# Fitting a nanobody to a plant SAM domain protein

How does a nanobody grip a surface where small hydrophobic side chains sit among charges and exposed backbone? This site, on a SAM domain-containing protein from *Selaginella moellendorffii*, offers an asparagine-bearing loop, a helix mixing alanines with acidic residues, and a helical stretch carrying arginine and tyrosine. A binder has to cover the nonpolar parts while giving nearby polar groups something in exchange for the water they lose.

Target sequence: MQTLEEYLGNGVLAGSSKIFTTNGYDDVHSLKSMTKNDMKSLGLTKQQQNALELRAFLDGHGLFEYADALEATRKTLAELRRGSSSVLSTRYGMKKGHASRFMEQESPLGDPKFTAGGCYLFNFTCLCNP

Starting nanobody: QVQLVESGGGLVQAGGSLKVSCAASGRYLSSFDIAWFRQAPGKEREFVSGIARNGNTVYADSVKGRFTISRDNTKNTVSLQMDSLKPEDTAVYYCAAGVFPPDDPPEPSDMGYWGQGTQVTVSS

Computed backbone of the complex, before any changes:
């Protein structure tokens, strides 16, 4: 089981656990539920917001071992996904299968949980507020 | 924000030796590729040496054979041993954490986290 400090990592979120716990975001599940507005209301920098988004994606795809390294590129999740699996493996040291998984077009079936306020299409059915 | 802290800078005579070290309080440097850059007055910041997460080392041509980079994961430090120092090695030395490109020396923009720098002055 991953602790809050382990999830926050060794980058821009390191040492920030008190901001989250004071506001009830006291475990990894709670952190992953934060909306963009929640992050702004806590006063998180854009870099910290981007780091949380990246870590949530990596954790949800079994790729968390790369979280510190990918954060250190200073690229957002969107920017990293616009690249190629070759760059991820050769430049950032992701194993080939992991780089492919990172670049995979996400199936709605592979994401069992919306971020707050979101909807997505599942088998041509819109799933909102499940 | 990530804070890297350099130490070990100072004044040394040409031909002498100096060791600079990089540490991070409360975090693990082993998650990053670590590089030393330096900046002399009026010049751009330039790559000196790097050590990848896998232990591979890289050196700028101007320091090969004179500088040795090493990583101590138990002390959570990266050190640069600088031997046979020359006046042209005078600069502020910065520790940086990031990810190395496969084909080129890292650029400052490849490094996401930086220390405040430590002055190394080599007198002739």
């Amino acid at each position: 089981m991953q602790t809050l400090e382990e999830y926050l990592g060794n980058g821009v979120l390191a040492g920030s656990s008190k901001i989250f716990t004071t506001n009830g975001y006291d475990d990894v599940h709670s952190l992953k539920s934060m909306t963009k507005n929640d992050m702004k209301s806590l006063g998180l920098t854009k870099q910290q917001q981007n780091a949380l988004e990246l870590r949530a994606f990596l954790d949800g795809h079994g790729l968390f071992e790369y979280a510190d390294a990918l954060e250190a590129t200073r690229k957002t999740l969107a920017e990293l996904r616009r690249g190629s699996s070759s760059v991820l493996s050769t430049r950032y040291g992701m194993k080939k299968g992991h780089a492919s998984r990172f670049m995979e077009q996400e199936s709605p079936l592979g994401d069992p949980k919306f971020t707050a306020g979101g909807c997505y299409l599942f088998n041509f059915t819109c799933l909102c507020n499940p | 924000q990530v804070q890297l802290v350099e130490s070990g800078g100072g004044l040394v005579q040409a031909g002498g030796s100096l060791k600079v070290s990089c540490a991070a309080s409360g975090r693990y440097l082993s998650s990053f590729d670590i590089a030393w850059f330096r900046q002399a007055p009026g010049k751009e910041r330039e790559f000196v040496s790097g050590i990848a997460r896998n232990g591979n080392t890289v050196y700028a041509d101007s320091v090969k054979g004179r500088f040795t980079i090493s990583r101590d994961n138990t002390k959570n430090t990266v050190s640069l041993q600088m031997d046979s120092l020359k006046p042209e090695d005078t600069a502020v030395y910065y520790c940086a954490a990031g990810v190395f490109p496969p084909d080129d020396p890292p650029e400052p923009s490849d490094m996401g986290y930086w220390g405040q720098g430590t002055q190394v002055t080599v007198s002739s």

Every structure and binding verdict here comes from computation, with no experimental measurement behind it. Numbering is sequential along each chain, rather than following an antibody scheme. Each variant is made from the best design so far and compared with it, and all replacements are in the binder.

## The binder loops at N10, R91 and E71

R27Y/P101V is predicted to weaken binding sharply. In the starting design, R27 of CDR1 rests against target N10, and P101 of CDR3 against target R91. The variant cannot be placed reliably, so its contacts are unknown, and either the lost charge or the freed proline backbone could matter.

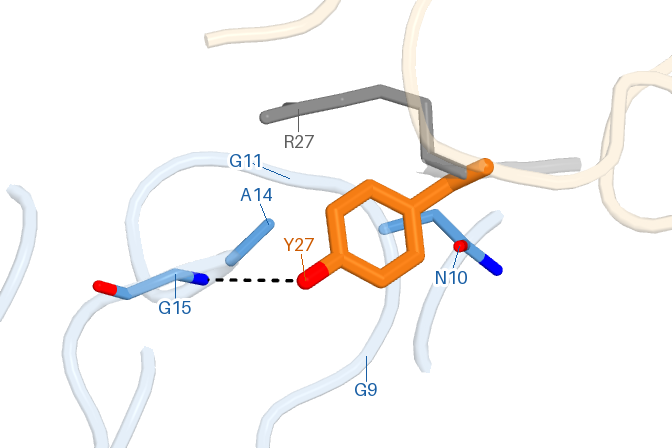
R27Y near target N10, G11 and A14, with the old side chain gray, the new one orange and target residues blue. The close-ups each come from a single predicted structure, whose polar contacts are dashed; the discussion ignores those that don't recur across predictions.

P101Y ranks lower. It exchanges the compact ring beside target R91 for a large aromatic one, and no dependable binding geometry emerges. Tyrosine can stack on arginine, but this loop position may not present it suitably.

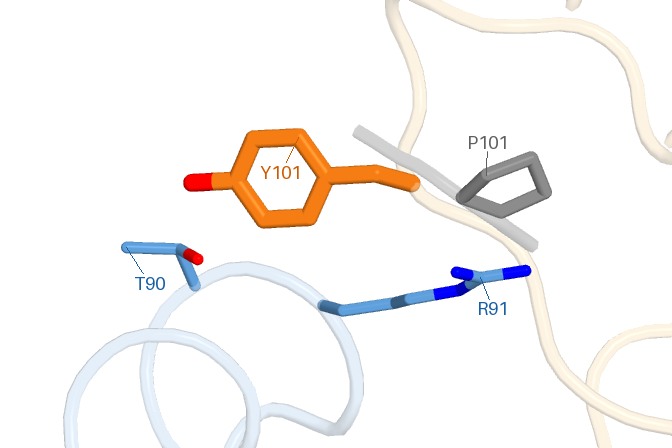
P101Y near target T90 and R91, with the variant laid onto the earlier design's pose.

With S31K/P101F/P102E, predicted affinity is much lower. The variant gives up the hydrogen bond from S31 to target D68 and both prolines lying against target R91. Lysine and glutamate look like good charge partners for those residues, but the model finds no convincing complex.

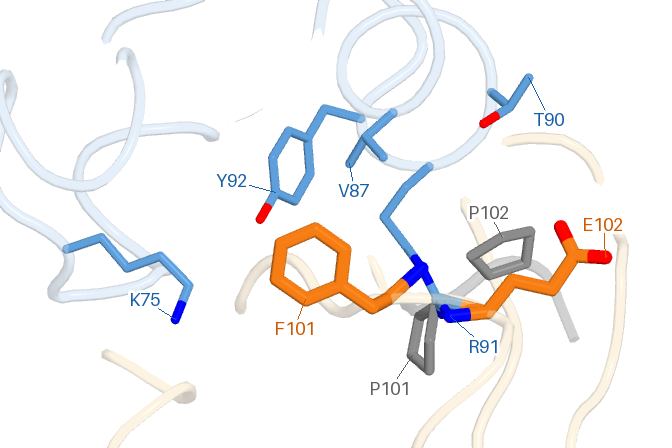
P101F/P102E near target T90, R91 and Y92.

Y113L is strongly disfavored by the calculation. Y113, at the end of CDR3, spans target G11, V12, E71 and A72 and hydrogen-bonds to E71. With leucine the pose becomes uncertain, suggesting that hydrophobicity alone cannot substitute for a broad ring with a polar tip.

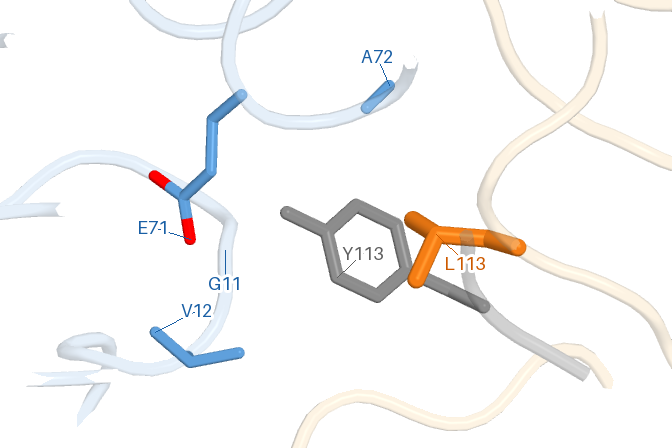
Y113L near target G11, V12, E71 and A72.

## CDR3 along T90 to Y92

V99A/P101S/M111F outperforms the starting design in silico and is carried forward. A99 keeps valine's contacts with target A69 and Y92 but drops T73. Where proline only leaned on target R91, S101 also hydrogen-bonds to the backbones of T90 and R91. F111, like the methionine before it, is marginal to the interface.

Elsewhere, binder V2 and S31 gain hydrogen bonds to target N10 and R53 reaches target A69, while V2 leaves target G11 and P102 leaves R91. Serine supplies a hydroxyl and a backbone NH that proline lacks, a plausible advantage, though the replacements share the credit.

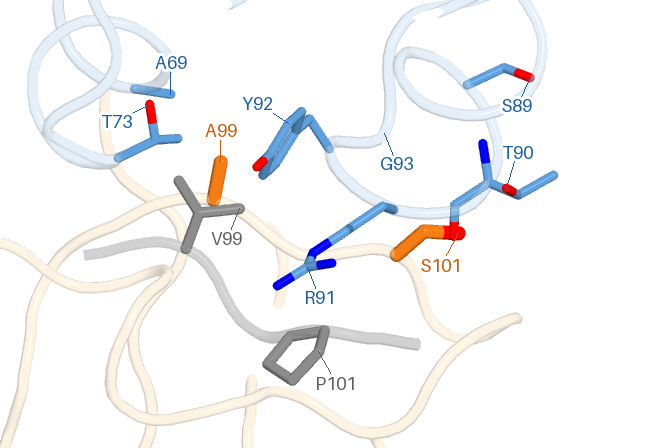
V99A/P101S near target A69, T73, T90, R91 and Y92.

D104T is predicted to strengthen binding and is also kept. The CDR3 aspartate only grazes target T90 and R91, whereas threonine hydrogen-bonds to the T90 backbone and lies against R91. Despite the nearby positive charge, a neutral hydroxyl seems more useful here, probably because it can donate a hydrogen bond where a carboxylate cannot.

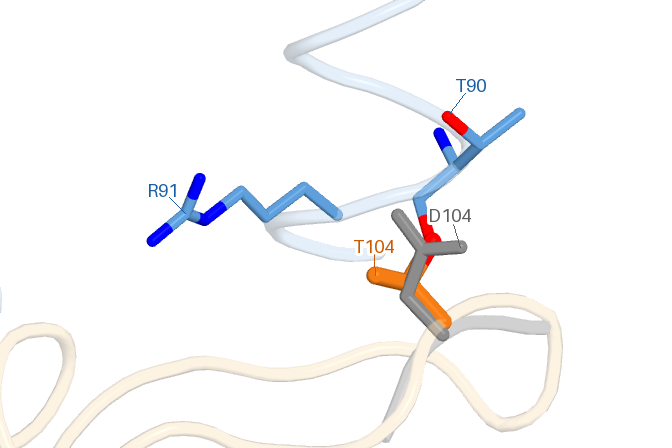
D104T near target T90 and R91.

## Position 28 and the CDR3 loop

Y28T/N56D ranks higher and becomes the best design so far. Position 28 in CDR1 hydrogen-bonds to target N10 through its backbone with either side chain, and position 56 in CDR2 makes no lasting contact before or after. The contacts leave this gain unexplained.

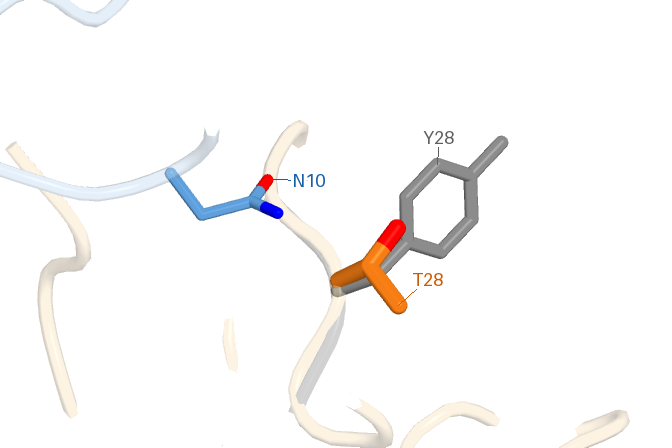
Y28T beside target N10.

Predicted affinity falls steeply with A99W/F100V/E107D, and the variant has no trustworthy pose. A99 sits against target A69 and Y92, while F100 and E107 only skim the region around target R91. Tryptophan may be too large for alanine's place, although the other replacements could disturb the loop's shape.

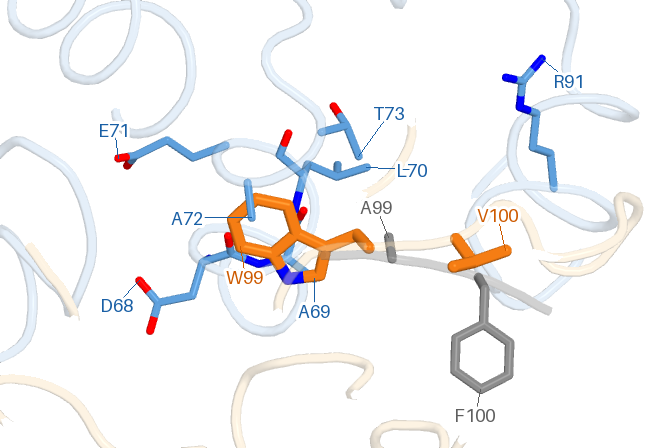
A99W/F100V near target A69, A72, T73 and R91, with the variant laid onto the earlier design's pose.

T28Y/S101P/E107G underperforms badly in silico. It restores two starting residues and removes the peripheral glutamate, leaving the binding mode unresolved. Proline cannot reproduce serine's hydrogen bonding to the target backbone at T90 and R91, which fits the result without isolating its cause.

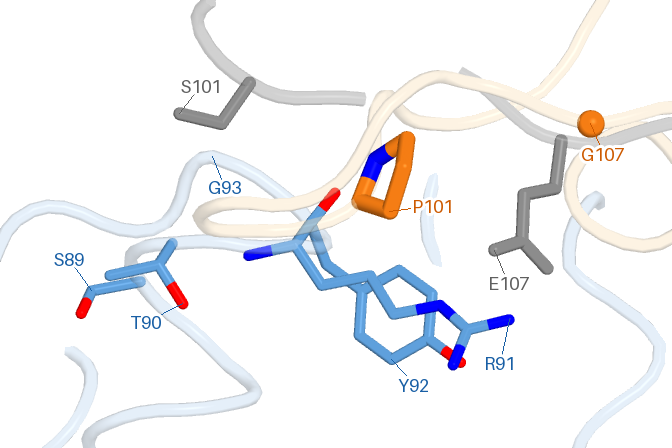
S101P/E107G near target T90, R91 and Y92, with the variant laid onto the earlier design's pose.

## The acidic helix and its flanks

The calculation heavily disfavors F32K. In CDR1, F32 bridges target N10, D68 and A72, and with lysine no reliable complex is found. A possible salt bridge to D68 appears to be a poor trade for a ring that covers both loop and helix.

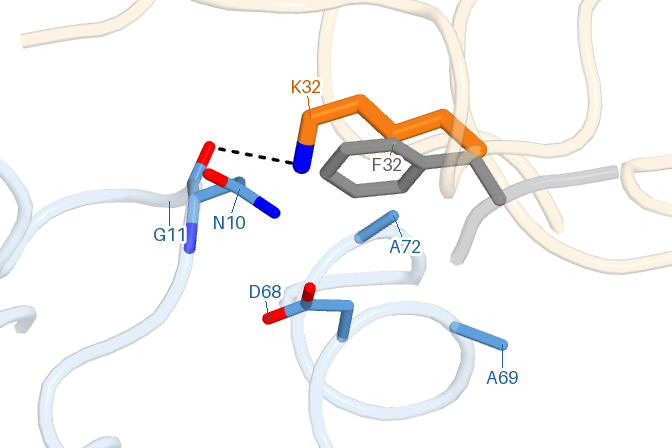
F32K near target N10, D68 and A72.

R27K/D110Y ranks far lower. By now R27 touches target N10 and A14, and lysine keeps only A14. In CDR3, tyrosine still meets target R91 but forfeits aspartate's salt bridge to it and the contact with target Y92. The binder's N-terminus also loses backbone hydrogen bonds, from Q1 to target G11 and from V2 to target N10, so both ends of the interface are affected.

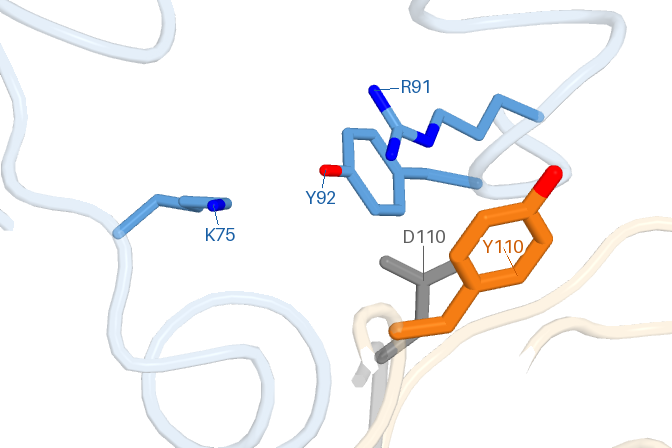
D110Y near target K75, R91 and Y92.

For R27M/G98Y, predicted affinity is far lower, and the placement is too uncertain to read. Methionine lacks the charged, hydrogen-bonding head of the arginine beside target N10 and A14. G98 in CDR3 lies just off target A69 and A72, where a tyrosine might crowd the helix or strain the loop.

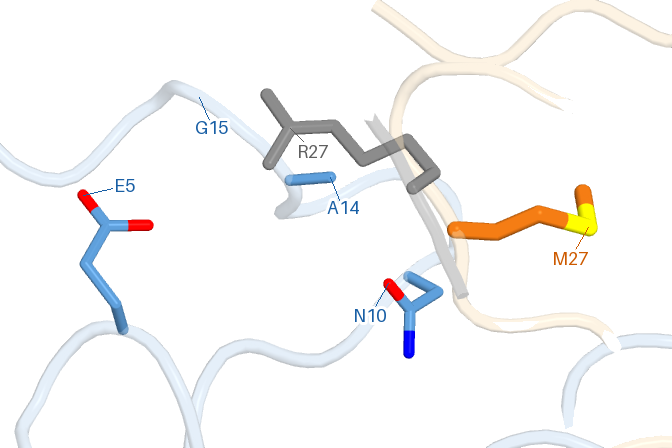
R27M near target E5, N10 and A14, with the variant laid onto the earlier design's pose.

R27S/R53Y is predicted to weaken binding considerably. S27 retains target N10 and hydrogen-bonds to its backbone, but loses A14. In CDR2, Y53 hydrogen-bonds to target E65, abandoning arginine's contact with A69 and its bond to the Y92 backbone. The binder's N-terminal hydrogen bonds disappear here too, and the new bonds apparently do not compensate.

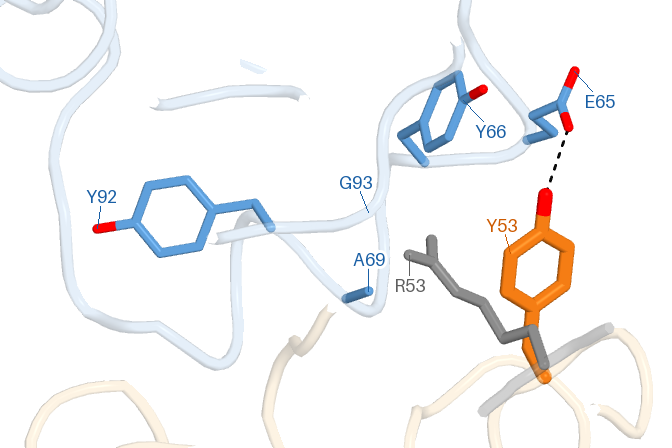
R53Y near target E65, A69 and Y92.

## The base of CDR3

A97G underperforms by a wide margin in silico. Both residues merely brush target A72, yet binder Q1 and V2 lose their backbone bonds to target G11 and N10, while binder D110 lies more closely against R91. The effect is probably indirect: alanine's methyl group may steady the base of CDR3 and its surroundings.

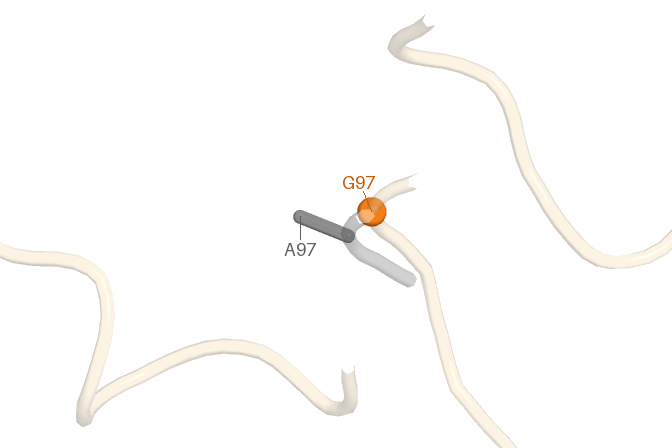
A97G, with no target residue close enough to be drawn.

D110E/G112L also ranks much lower. E110 preserves the salt bridge to target R91 but loses Y92. L112 keeps glycine's backbone bond to target A72 and adds contacts with A72 and R74, while binder Y113 gains a bond to the target V12 backbone. However, binder T28 loses its bond to target N10, Q1 its close fit against G11, and D103 its contact with T90. The larger side chains may shift the binder, trading distant contacts for local ones.

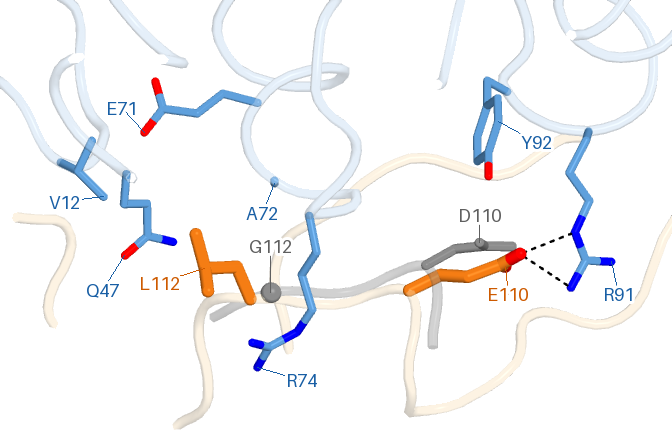
D110E/G112L near target A72, R74, R91 and Y92.

## What the target asks of a binder

The best design overall carries Y28T/N56D/V99A/P101S/D104T/M111F. It ranks far above the start, and its modelled interface is confident.

Final nanobody: QVQLVESGGGLVQAGGSLKVSCAASGRTLSSFDIAWFRQAPGKEREFVSGIARNGDTVYADSVKGRFTISRDNTKNTVSLQMDSLKPEDTAVYYCAAGAFSPDTPPEPSDFGYWGQGTQVTVSS

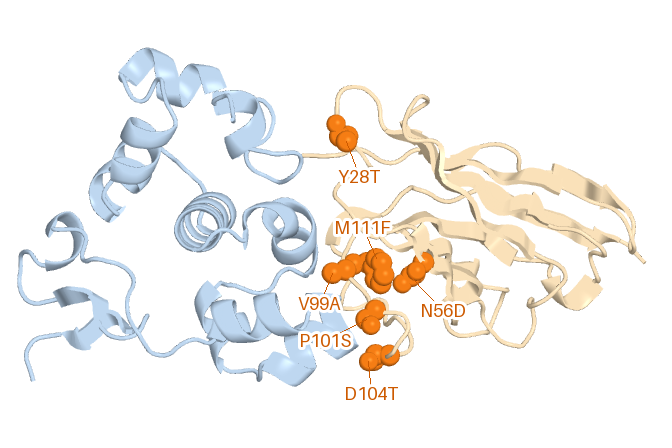
The final complex, with the target pale blue, the binder pale orange and side chains that differ from the start as orange spheres.

The predictions favor aromatic residues at binder positions 32 and 113, flanking target A72, with the Y113 hydroxyl reaching E71. They favor small hydroxyl side chains at 101 and 104, facing the target backbone at T90, and a short acid at 110 to pair with target R91. Around target N10 and G11, they favor preserving the backbone bonds from binder Q1, V2 and T28.

On evidence from combined replacements, the calculation also prefers arginines at binder positions 27 and 53 and small residues at 98, 99 and 112. It disfavors glycine at 97, proline or a hydrophobic or aromatic residue at 101, and giving up a well-placed ring for a hoped-for charge pair.